Client: A phenylalanine in a helical stretch is the lone aromatic residue of this otherwise rather acidic site on ribosomal protein uL24 from Methanonatronarchaeia. The target sequence is: MTKQPRKQRKNRSNAPLHKRQKFMGANLSKKMQEKFDKKTMPVRVGDEVEVVRGDYKGEKGEVTEVDMKNERIAIEGVTIRKSDESQEPAYIHPSNIKIIDLDTSDRMRVKKLER

My starting nanobody, numbered sequentially, is: EVQLVESGGGVVQPGGSLRLSCAASGSIFSIYDMAWYRQAPGKQRELVALIKSDGSTESADSVKGRFTISRVNAKDTVYLQMNSLRPEDTALYYCYMFRLRILSLKEYWGQGTLVTVSS

Here is the predicted structure of the unmutated complex.
Amino acid sequence: MTKQPRKQRKNRSNAPLHKRQKFMGANLSKKMQEKFDKKTMPVRVGDEVEVVRGDYKGEKGEVTEVDMKNERIAIEGVTIRKSDESQEPAYIHPSNIKIIDLDTSDRMRVKKLER
Amino acid sequence: EVQLVESGGGVVQPGGSLRLSCAASGSIFSIYDMAWYRQAPGKQRELVALIKSDGSTESADSVKGRFTISRVNAKDTVYLQMNSLRPEDTALYYCYMFRLRILSLKEYWGQGTLVTVSS
């Protein structure tokens, strides 16, 4: 009898993933903090953000990608020019951005903001 | 830069069919709501049909049962299938792409494609 309970790939990977979703939080702009009495929110594709530190400080744009595995985001118009002239996203950690406008396509998020 | 490019307009006889297409570029199409508007000469622009990012649809009463809006996110394209066309459907048809944010409305309009229904 060689069949034993296989280690559920889901068991180990799911637990860290659930905790990692917290790491995608970013500060709200001062205006948004005052409006919603919240300091941070998980960043989502479609949010408008501003980079607040690092090489791209001051850049603004729409979040085009959220990579929870690597804890980074991509922002429209914020790219790296490679030595071969190609461009790729300049991936940025959520701690280096602030959210200046929130996407409302997710109704659960909207309900959470309404309290 | 976001661009919307409509196609599929033309001249068609009453009772005929046309399929309008609108291809989007420069954005994450799948999170946007899409709509078709039309404007006949001398009239105000009116909503024809709307399809939300979740795929749910709404249509104006004047076109229900005749026009069907659809989207294919893998192609960044929204469609309007127009059946049983009537002379009153003659108009410039505009593609509209939008997303509501808390502090703003992000919206884009196409240039329009002309549909003429005449015998």

How do they meet?

Consultant: Every structure and outcome here is a prediction, with no binding measurement behind it. The binder's CDR3 runs along target residues 101 to 104, setting its Ile102 against that phenylalanine, Phe36. Its Arg99 and Arg101 reach the target's acids, while CDR1 lies by target Val45, Glu62 and Thr64. Each mutant is compared with the reference, the best design so far.

Client: Does arginine in place of Ile102 make this a weaker binder?

Consultant: Yes, it is predicted to be weaker. Isoleucine nestles among the target's Met32, Phe36, Leu102 and Leu113, whereas the mutant has no reliable placement. That greasy pocket probably accommodates a charge poorly.

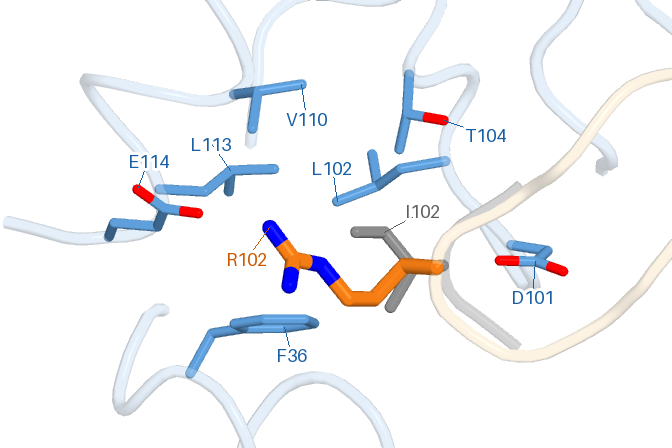
Arginine in place of Ile102 near target Phe36 and Leu113, with the old side chain gray, the new one orange and target residues blue. Dashes in these pictures mark polar contacts in a single prediction; the text follows the consensus of the predictions, so the two can differ.

Client: With serine in place of Arg101 and tyrosine in place of Leu103, is affinity gained or lost?

Consultant: Neither; predicted affinity is about unchanged. Serine gives up arginine's salt bridges to target Glu48 and Glu62 and hydrogen-bonds to target Asp101. Tyrosine keeps most of leucine's contacts. The binder's Lys106 now pairs with Glu62, which may compensate.

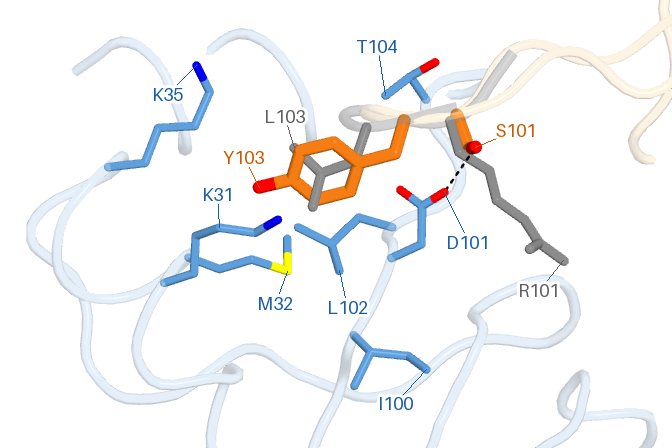
Serine in place of Arg101 and tyrosine in place of Leu103, near target Lys31, Met32 and Asp101.

Client: Do leucine in place of Ile31 and tryptophan in place of Ile102 strengthen or weaken the complex?

Consultant: Neither, as modelled. Leucine only grazes target Val45, where isoleucine rests. Tryptophan keeps the backbone hydrogen bonds and trades target Met32 and Leu102 for Val110 and Glu114, so the pocket seems able to take a large ring.

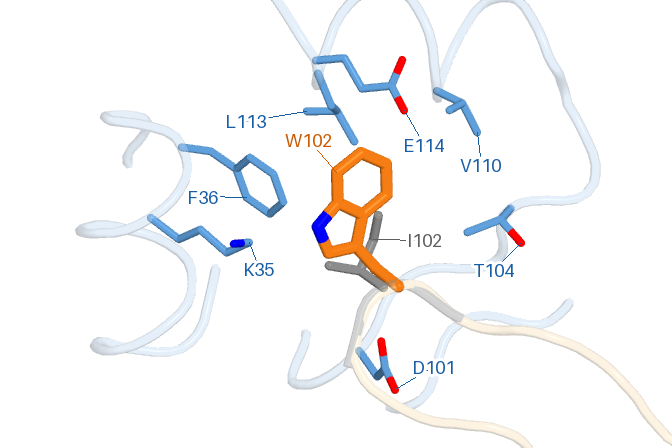
Tryptophan in place of Ile102, by target Phe36, Val110 and Leu113.

Client: Does phenylalanine in place of Ile102 leave binding better or worse?

Consultant: Predicted binding looks about equal. The ring's close contacts narrow to target Lys35 and Phe36, but the backbone bonds to target Asp101 and Leu102 persist. The exact hydrophobic shape may matter little.

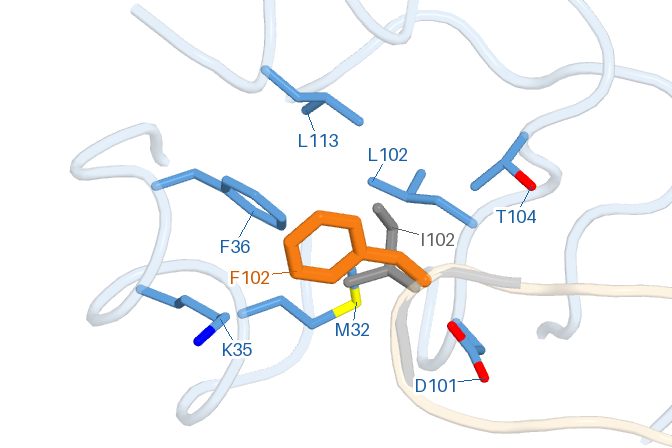
Phenylalanine in place of Ile102, by target Lys35 and Phe36.

Client: Would methionine in place of Arg101 be preferred over the reference?

Consultant: Yes, it is predicted to bind far better, and becomes the reference. Arginine's salt bridges and its hydrogen bond to target Gly46 go. Methionine lies along target Asp101, Leu102 and Asp103, and the binder's Lys106 takes over Glu48. A flexible, uncharged chain may fit snugly without the cost of stripping water from a charge, though the contacts hardly explain so large a gain.

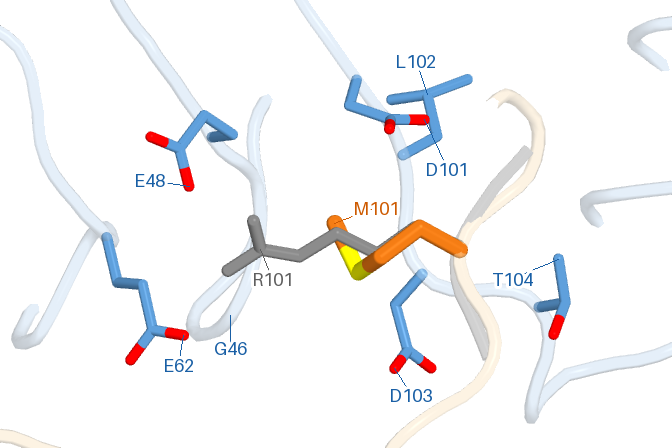
Methionine in place of Arg101, among target Glu48, Asp101, Leu102 and Asp103.

Client: What would you expect from aspartate in place of Arg99?

Consultant: Expect much weaker binding. Arginine bridges target Glu62 and Asp103 and hydrogen-bonds to the Gly46 backbone. With aspartate no dependable complex emerges, presumably because an acid between acids is repelled.

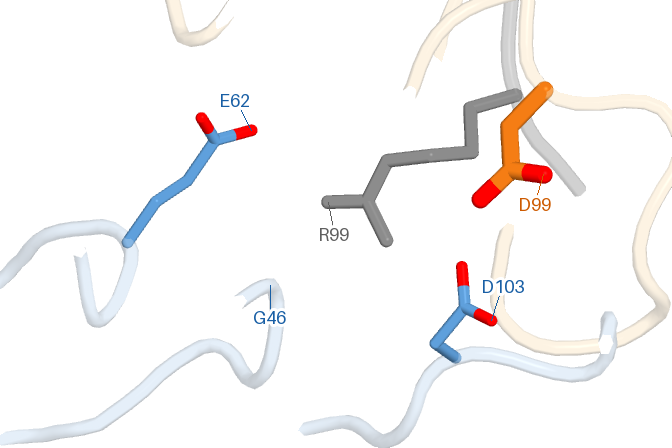
Aspartate in place of Arg99, laid onto the earlier pose near target Gly46, Glu62 and Asp103.

Client: Might lysine in place of Leu100, with arginine in place of Met101, make a weaker binder?

Consultant: Yes, weaker in the prediction. Position 100 still holds target Thr104 through its backbone. Arginine regains Gly46, Glu48 and Glu62 on the target, but the binder's Arg99 loses its Gly46 bond and Lys106 its Glu48 bridge. The positive groups may compete, though neither swap can be singled out.

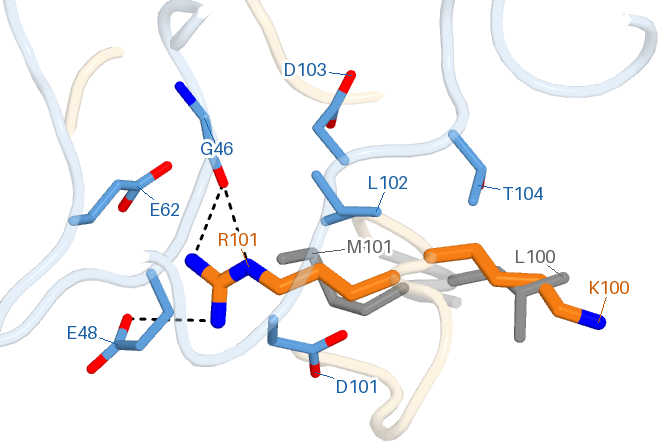
Lysine in place of Leu100 and arginine in place of Met101, near target Glu48, Glu62 and Thr104.

Client: Tell me whether threonine in place of Ile28, with phenylalanine in place of Met101, gains or loses affinity.

Consultant: It loses a great deal of predicted affinity. In the reference, isoleucine leans on target Thr64 and methionine on target residues 101 to 103. The mutant's position is too uncertain to read contacts from. A rigid ring might fit badly, or CDR1 might miss its hydrophobic support.

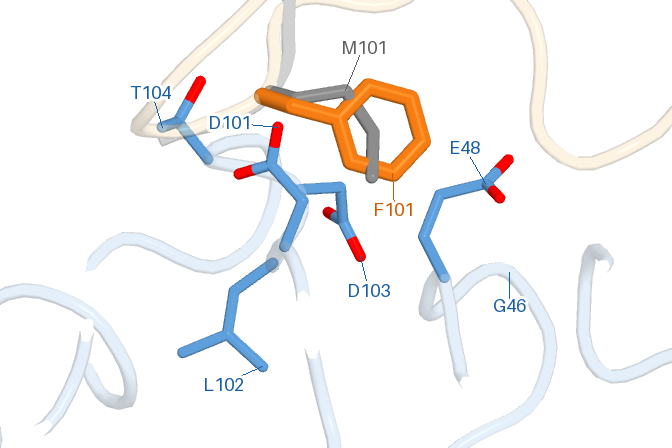
Phenylalanine in place of Met101, near target Asp101, Leu102 and Asp103.

Client: Do tyrosine in place of Gly26 and asparagine in place of Ser104 strengthen or weaken the complex?

Consultant: They strengthen the modelled complex, and both carry forward. Glycine merely brushes target Glu76, while tyrosine lies against Glu62 and Glu76 and hydrogen-bonds to Glu62. Asparagine holds target Asp101 as serine does, with a backbone bond as well. Either swap could supply the gain.

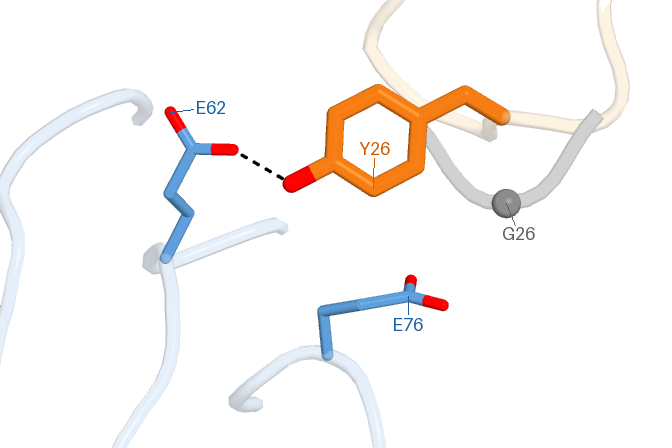
Tyrosine in place of Gly26 by target Glu62 and Glu76, with the old binder laid onto the new pose.

Client: Is binding better or worse with aspartate in place of Tyr26 and valine in place of Ile102?

Consultant: Neither; the prediction is about level. Aspartate gives up the ring's contacts and brings a like charge near target Glu62, while valine stays in the Phe36 pocket. New links from binder Ser27 to target Glu76, and binder Lys106 to Glu62, may offset the repulsion.

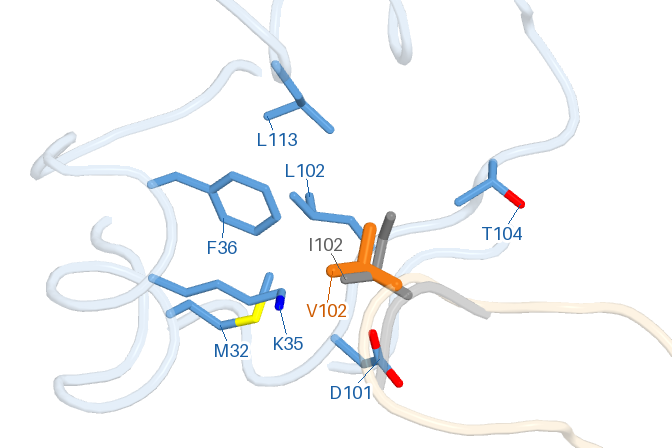
Valine in place of Ile102, among target Met32, Phe36 and Leu102.

Client: Would glutamine in place of Leu100, with arginine in place of Met101, be preferred?

Consultant: No; neither design is predicted to bind better. Glutamine keeps the backbone bond to target Thr104. Arginine again takes target Gly46 and Glu62, and the binder's Arg99 loses them. That looks like an exchange of partners, although the contacts don't explain why restoring arginine costs nothing evident here.

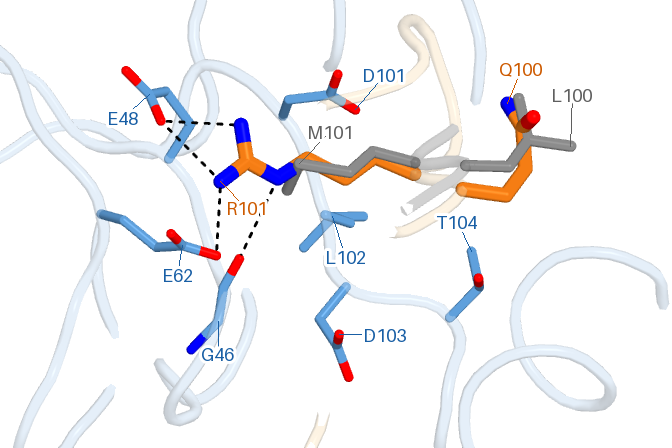
Glutamine in place of Leu100 and arginine in place of Met101, near target Gly46, Glu62 and Thr104.

Client: What would you expect from glycine in place of both Tyr26 and Arg99?

Consultant: Expect far weaker binding, with no trustworthy pose. The swaps remove the tyrosine against target Glu62 and the charge between Glu62 and Asp103. Earlier designs dock with Gly26, so I suspect position 99, but this mutant doesn't isolate it.

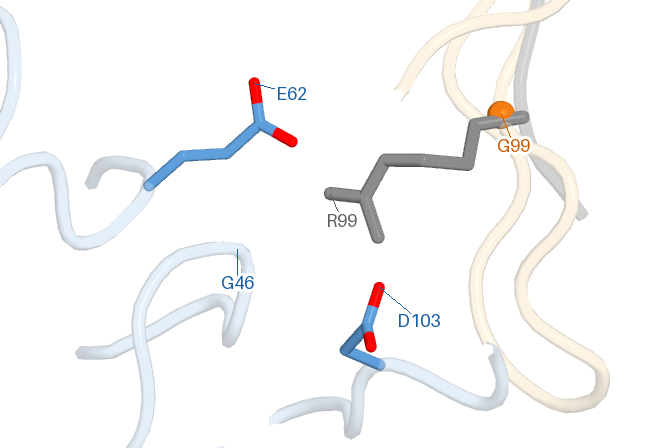
Glycine in place of Arg99, laid onto the earlier pose near target Gly46, Glu62 and Asp103.

Client: I wonder whether arginine in place of Tyr26, with threonine in place of Ile31, makes a weaker binder.

Consultant: Yes, it is computed to be weaker. Arginine loses tyrosine's hold on target Glu62 and only skims Glu76, forming no salt bridge. Position 31 makes little contact before or after. Nearby acids apparently don't guarantee a charge a partner, though threonine may share the blame.

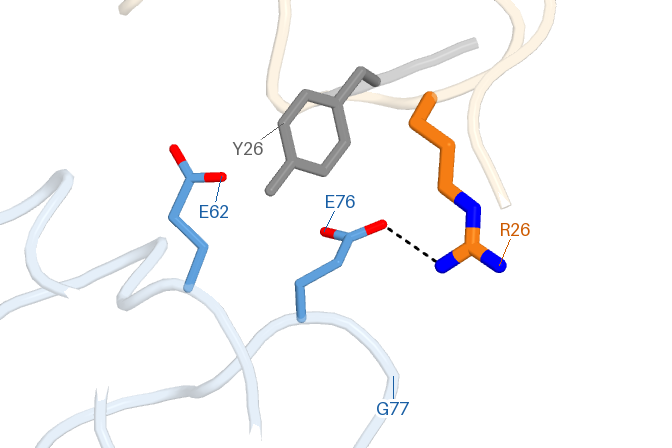
Arginine in place of Tyr26, near target Glu62 and Glu76.

Client: Does asparagine in place of Ser27 gain or lose affinity?

Consultant: Neither, by prediction. Serine scarcely reaches target Thr64; asparagine rests on it and hydrogen-bonds to target Glu76. Such a bond at the rim probably just replaces one with water.

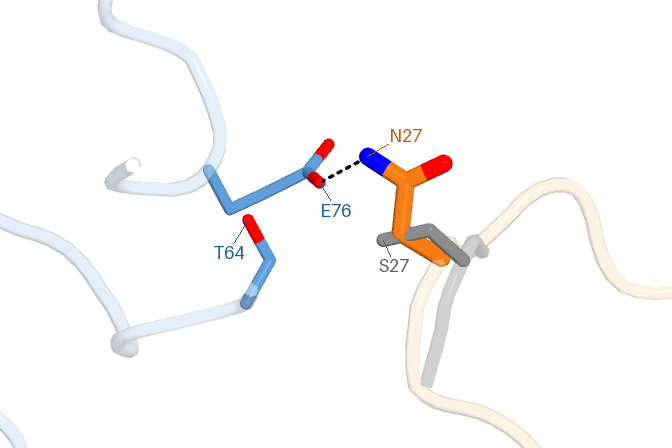
Asparagine in place of Ser27, by target Thr64 and Glu76.

Client: Does phenylalanine in place of Arg99 strengthen or weaken the complex?

Consultant: It greatly weakens the predicted complex. The ring still touches target Gly46 and Asp103, but makes neither the hydrogen bond nor the salt bridges. Bulk alone seems no substitute for positive charge here.

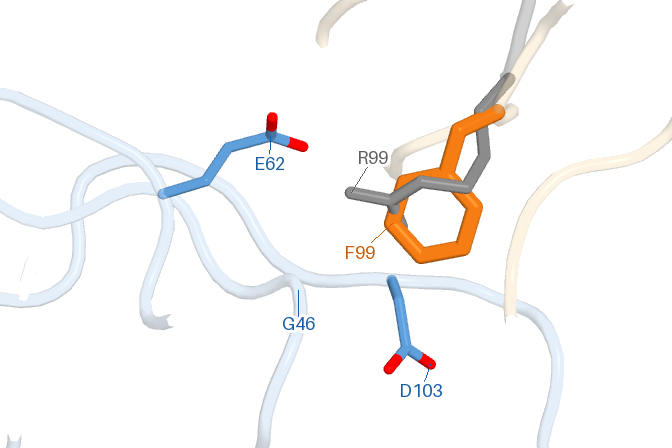
Phenylalanine in place of Arg99, by target Gly46, Glu62 and Asp103.

Client: Do lysine in place of Arg99 and phenylalanine in place of Leu100 leave binding better or worse?

Consultant: Better, as predicted, and this becomes the reference. Lysine preserves arginine's bonds to target Gly46, Glu62 and Asp103, and phenylalanine keeps the backbone bond to Thr104. The binder's Met101 picks up target Asp103 and its Ile102 picks up Lys35. The loop may sit more closely, but I can't credit either swap alone.

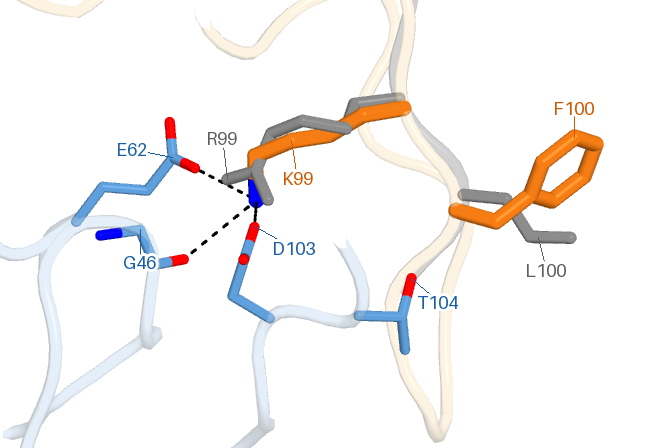
Lysine in place of Arg99 and phenylalanine in place of Leu100, near target Glu62, Asp103 and Thr104.

Client: Would glutamate in place of Ile28, with isoleucine in place of Met101, be preferred?

Consultant: No, the reference is predicted to bind far better. Glutamate stays by target Val45 and Thr64 but loses Glu62. Isoleucine, shorter and branched, no longer reaches target Asp47, Glu48 or Asp103, and the binder's Ile102 and Asn104 also shed contacts. The added acid, the poorer fit or both could be responsible.

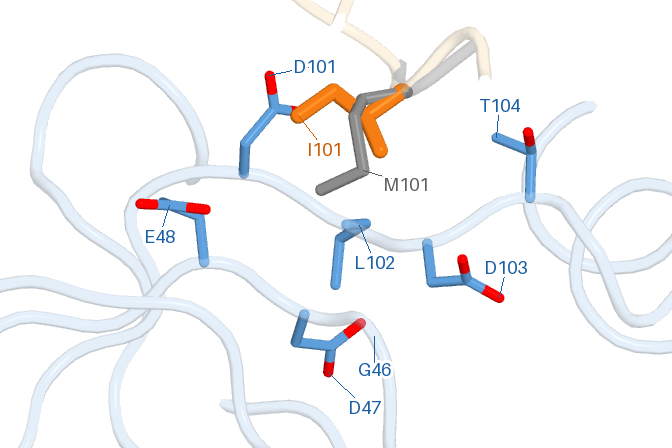
Isoleucine in place of Met101, near target Asp47, Glu48, Asp101 and Leu102.

Client: What would you expect from tryptophan in place of Phe100?

Consultant: Expect roughly unchanged binding. Both residues hold target Thr104 through the backbone, so a larger ring seems to have nothing more to grip.

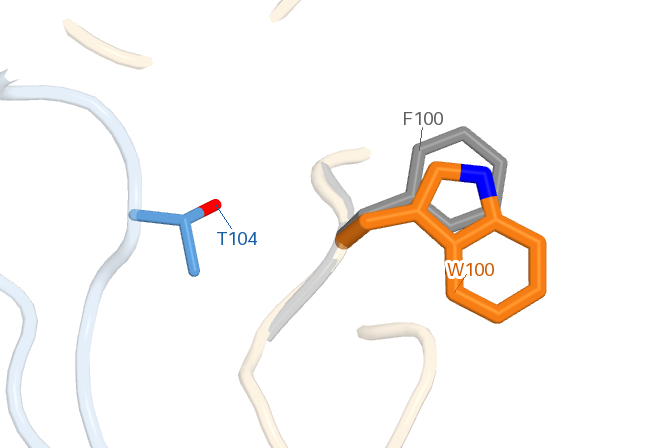
Tryptophan in place of Phe100, beside target Thr104.

Client: Might threonine in place of Leu103 make a weaker binder?

Consultant: Not weaker, just about equivalent in the prediction. Leucine's contacts with target Lys31, Met32 and Lys35 go. Threonine keeps the backbone bond to target Asp101 and adds one from its hydroxyl, while the binder's Asn104 loses one there. Those helix contacts appear dispensable.

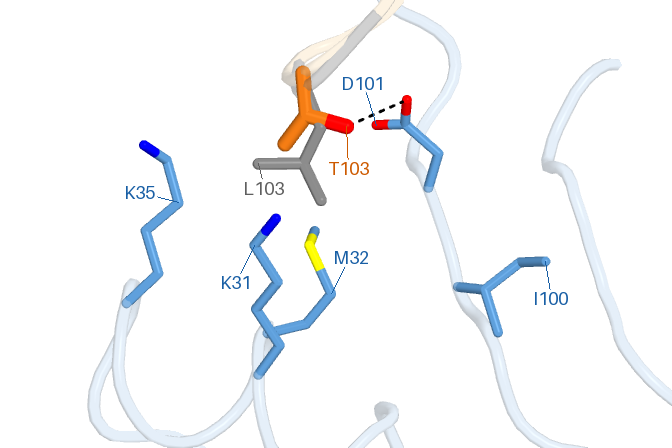
Threonine in place of Leu103, near target Lys31, Met32 and Asp101.

Client: Which design comes out best overall?

Consultant: The one carrying Tyr26, Lys99, Phe100, Met101 and Asn104. Its interface is confidently modelled, and it is predicted to bind far better than the start: EVQLVESGGGVVQPGGSLRLSCAASYSIFSIYDMAWYRQAPGKQRELVALIKSDGSTESADSVKGRFTISRVNAKDTVYLQMNSLRPEDTALYYCYMFKFMILNLKEYWGQGTLVTVSS

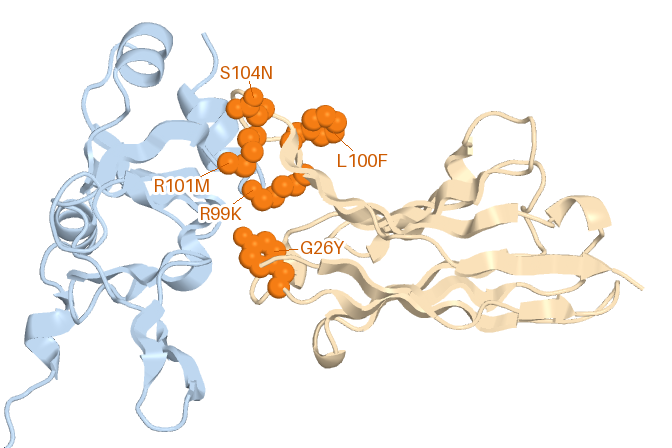
The final complex, target pale blue and binder pale orange, with side chains that differ from the start as orange spheres.

Client: So what does this target want from a binder?

Consultant: The predictions favor a CDR3 whose backbone bonds to target Asp101, Leu102 and Thr104, with three binder side chains carrying the interface. Position 99 wants lysine or arginine between target Glu62 and Asp103. Position 101 does best with flexible methionine, although arginine is level with it in one pairing. Position 102 wants a hydrophobic residue against target Phe36, anything from valine to tryptophan.

Binder Tyr26 and Asn104 are favored as a pair, while positions 27, 100 and 103 look tolerant. Avoid an acidic or uncharged residue at 99 and arginine at 102. Be wary of replacing Ile28 with something polar while putting a ring or branch at 101, since those swaps fare badly together. Acidic as the site is, the predictions favor a well-placed positive charge over simply adding more.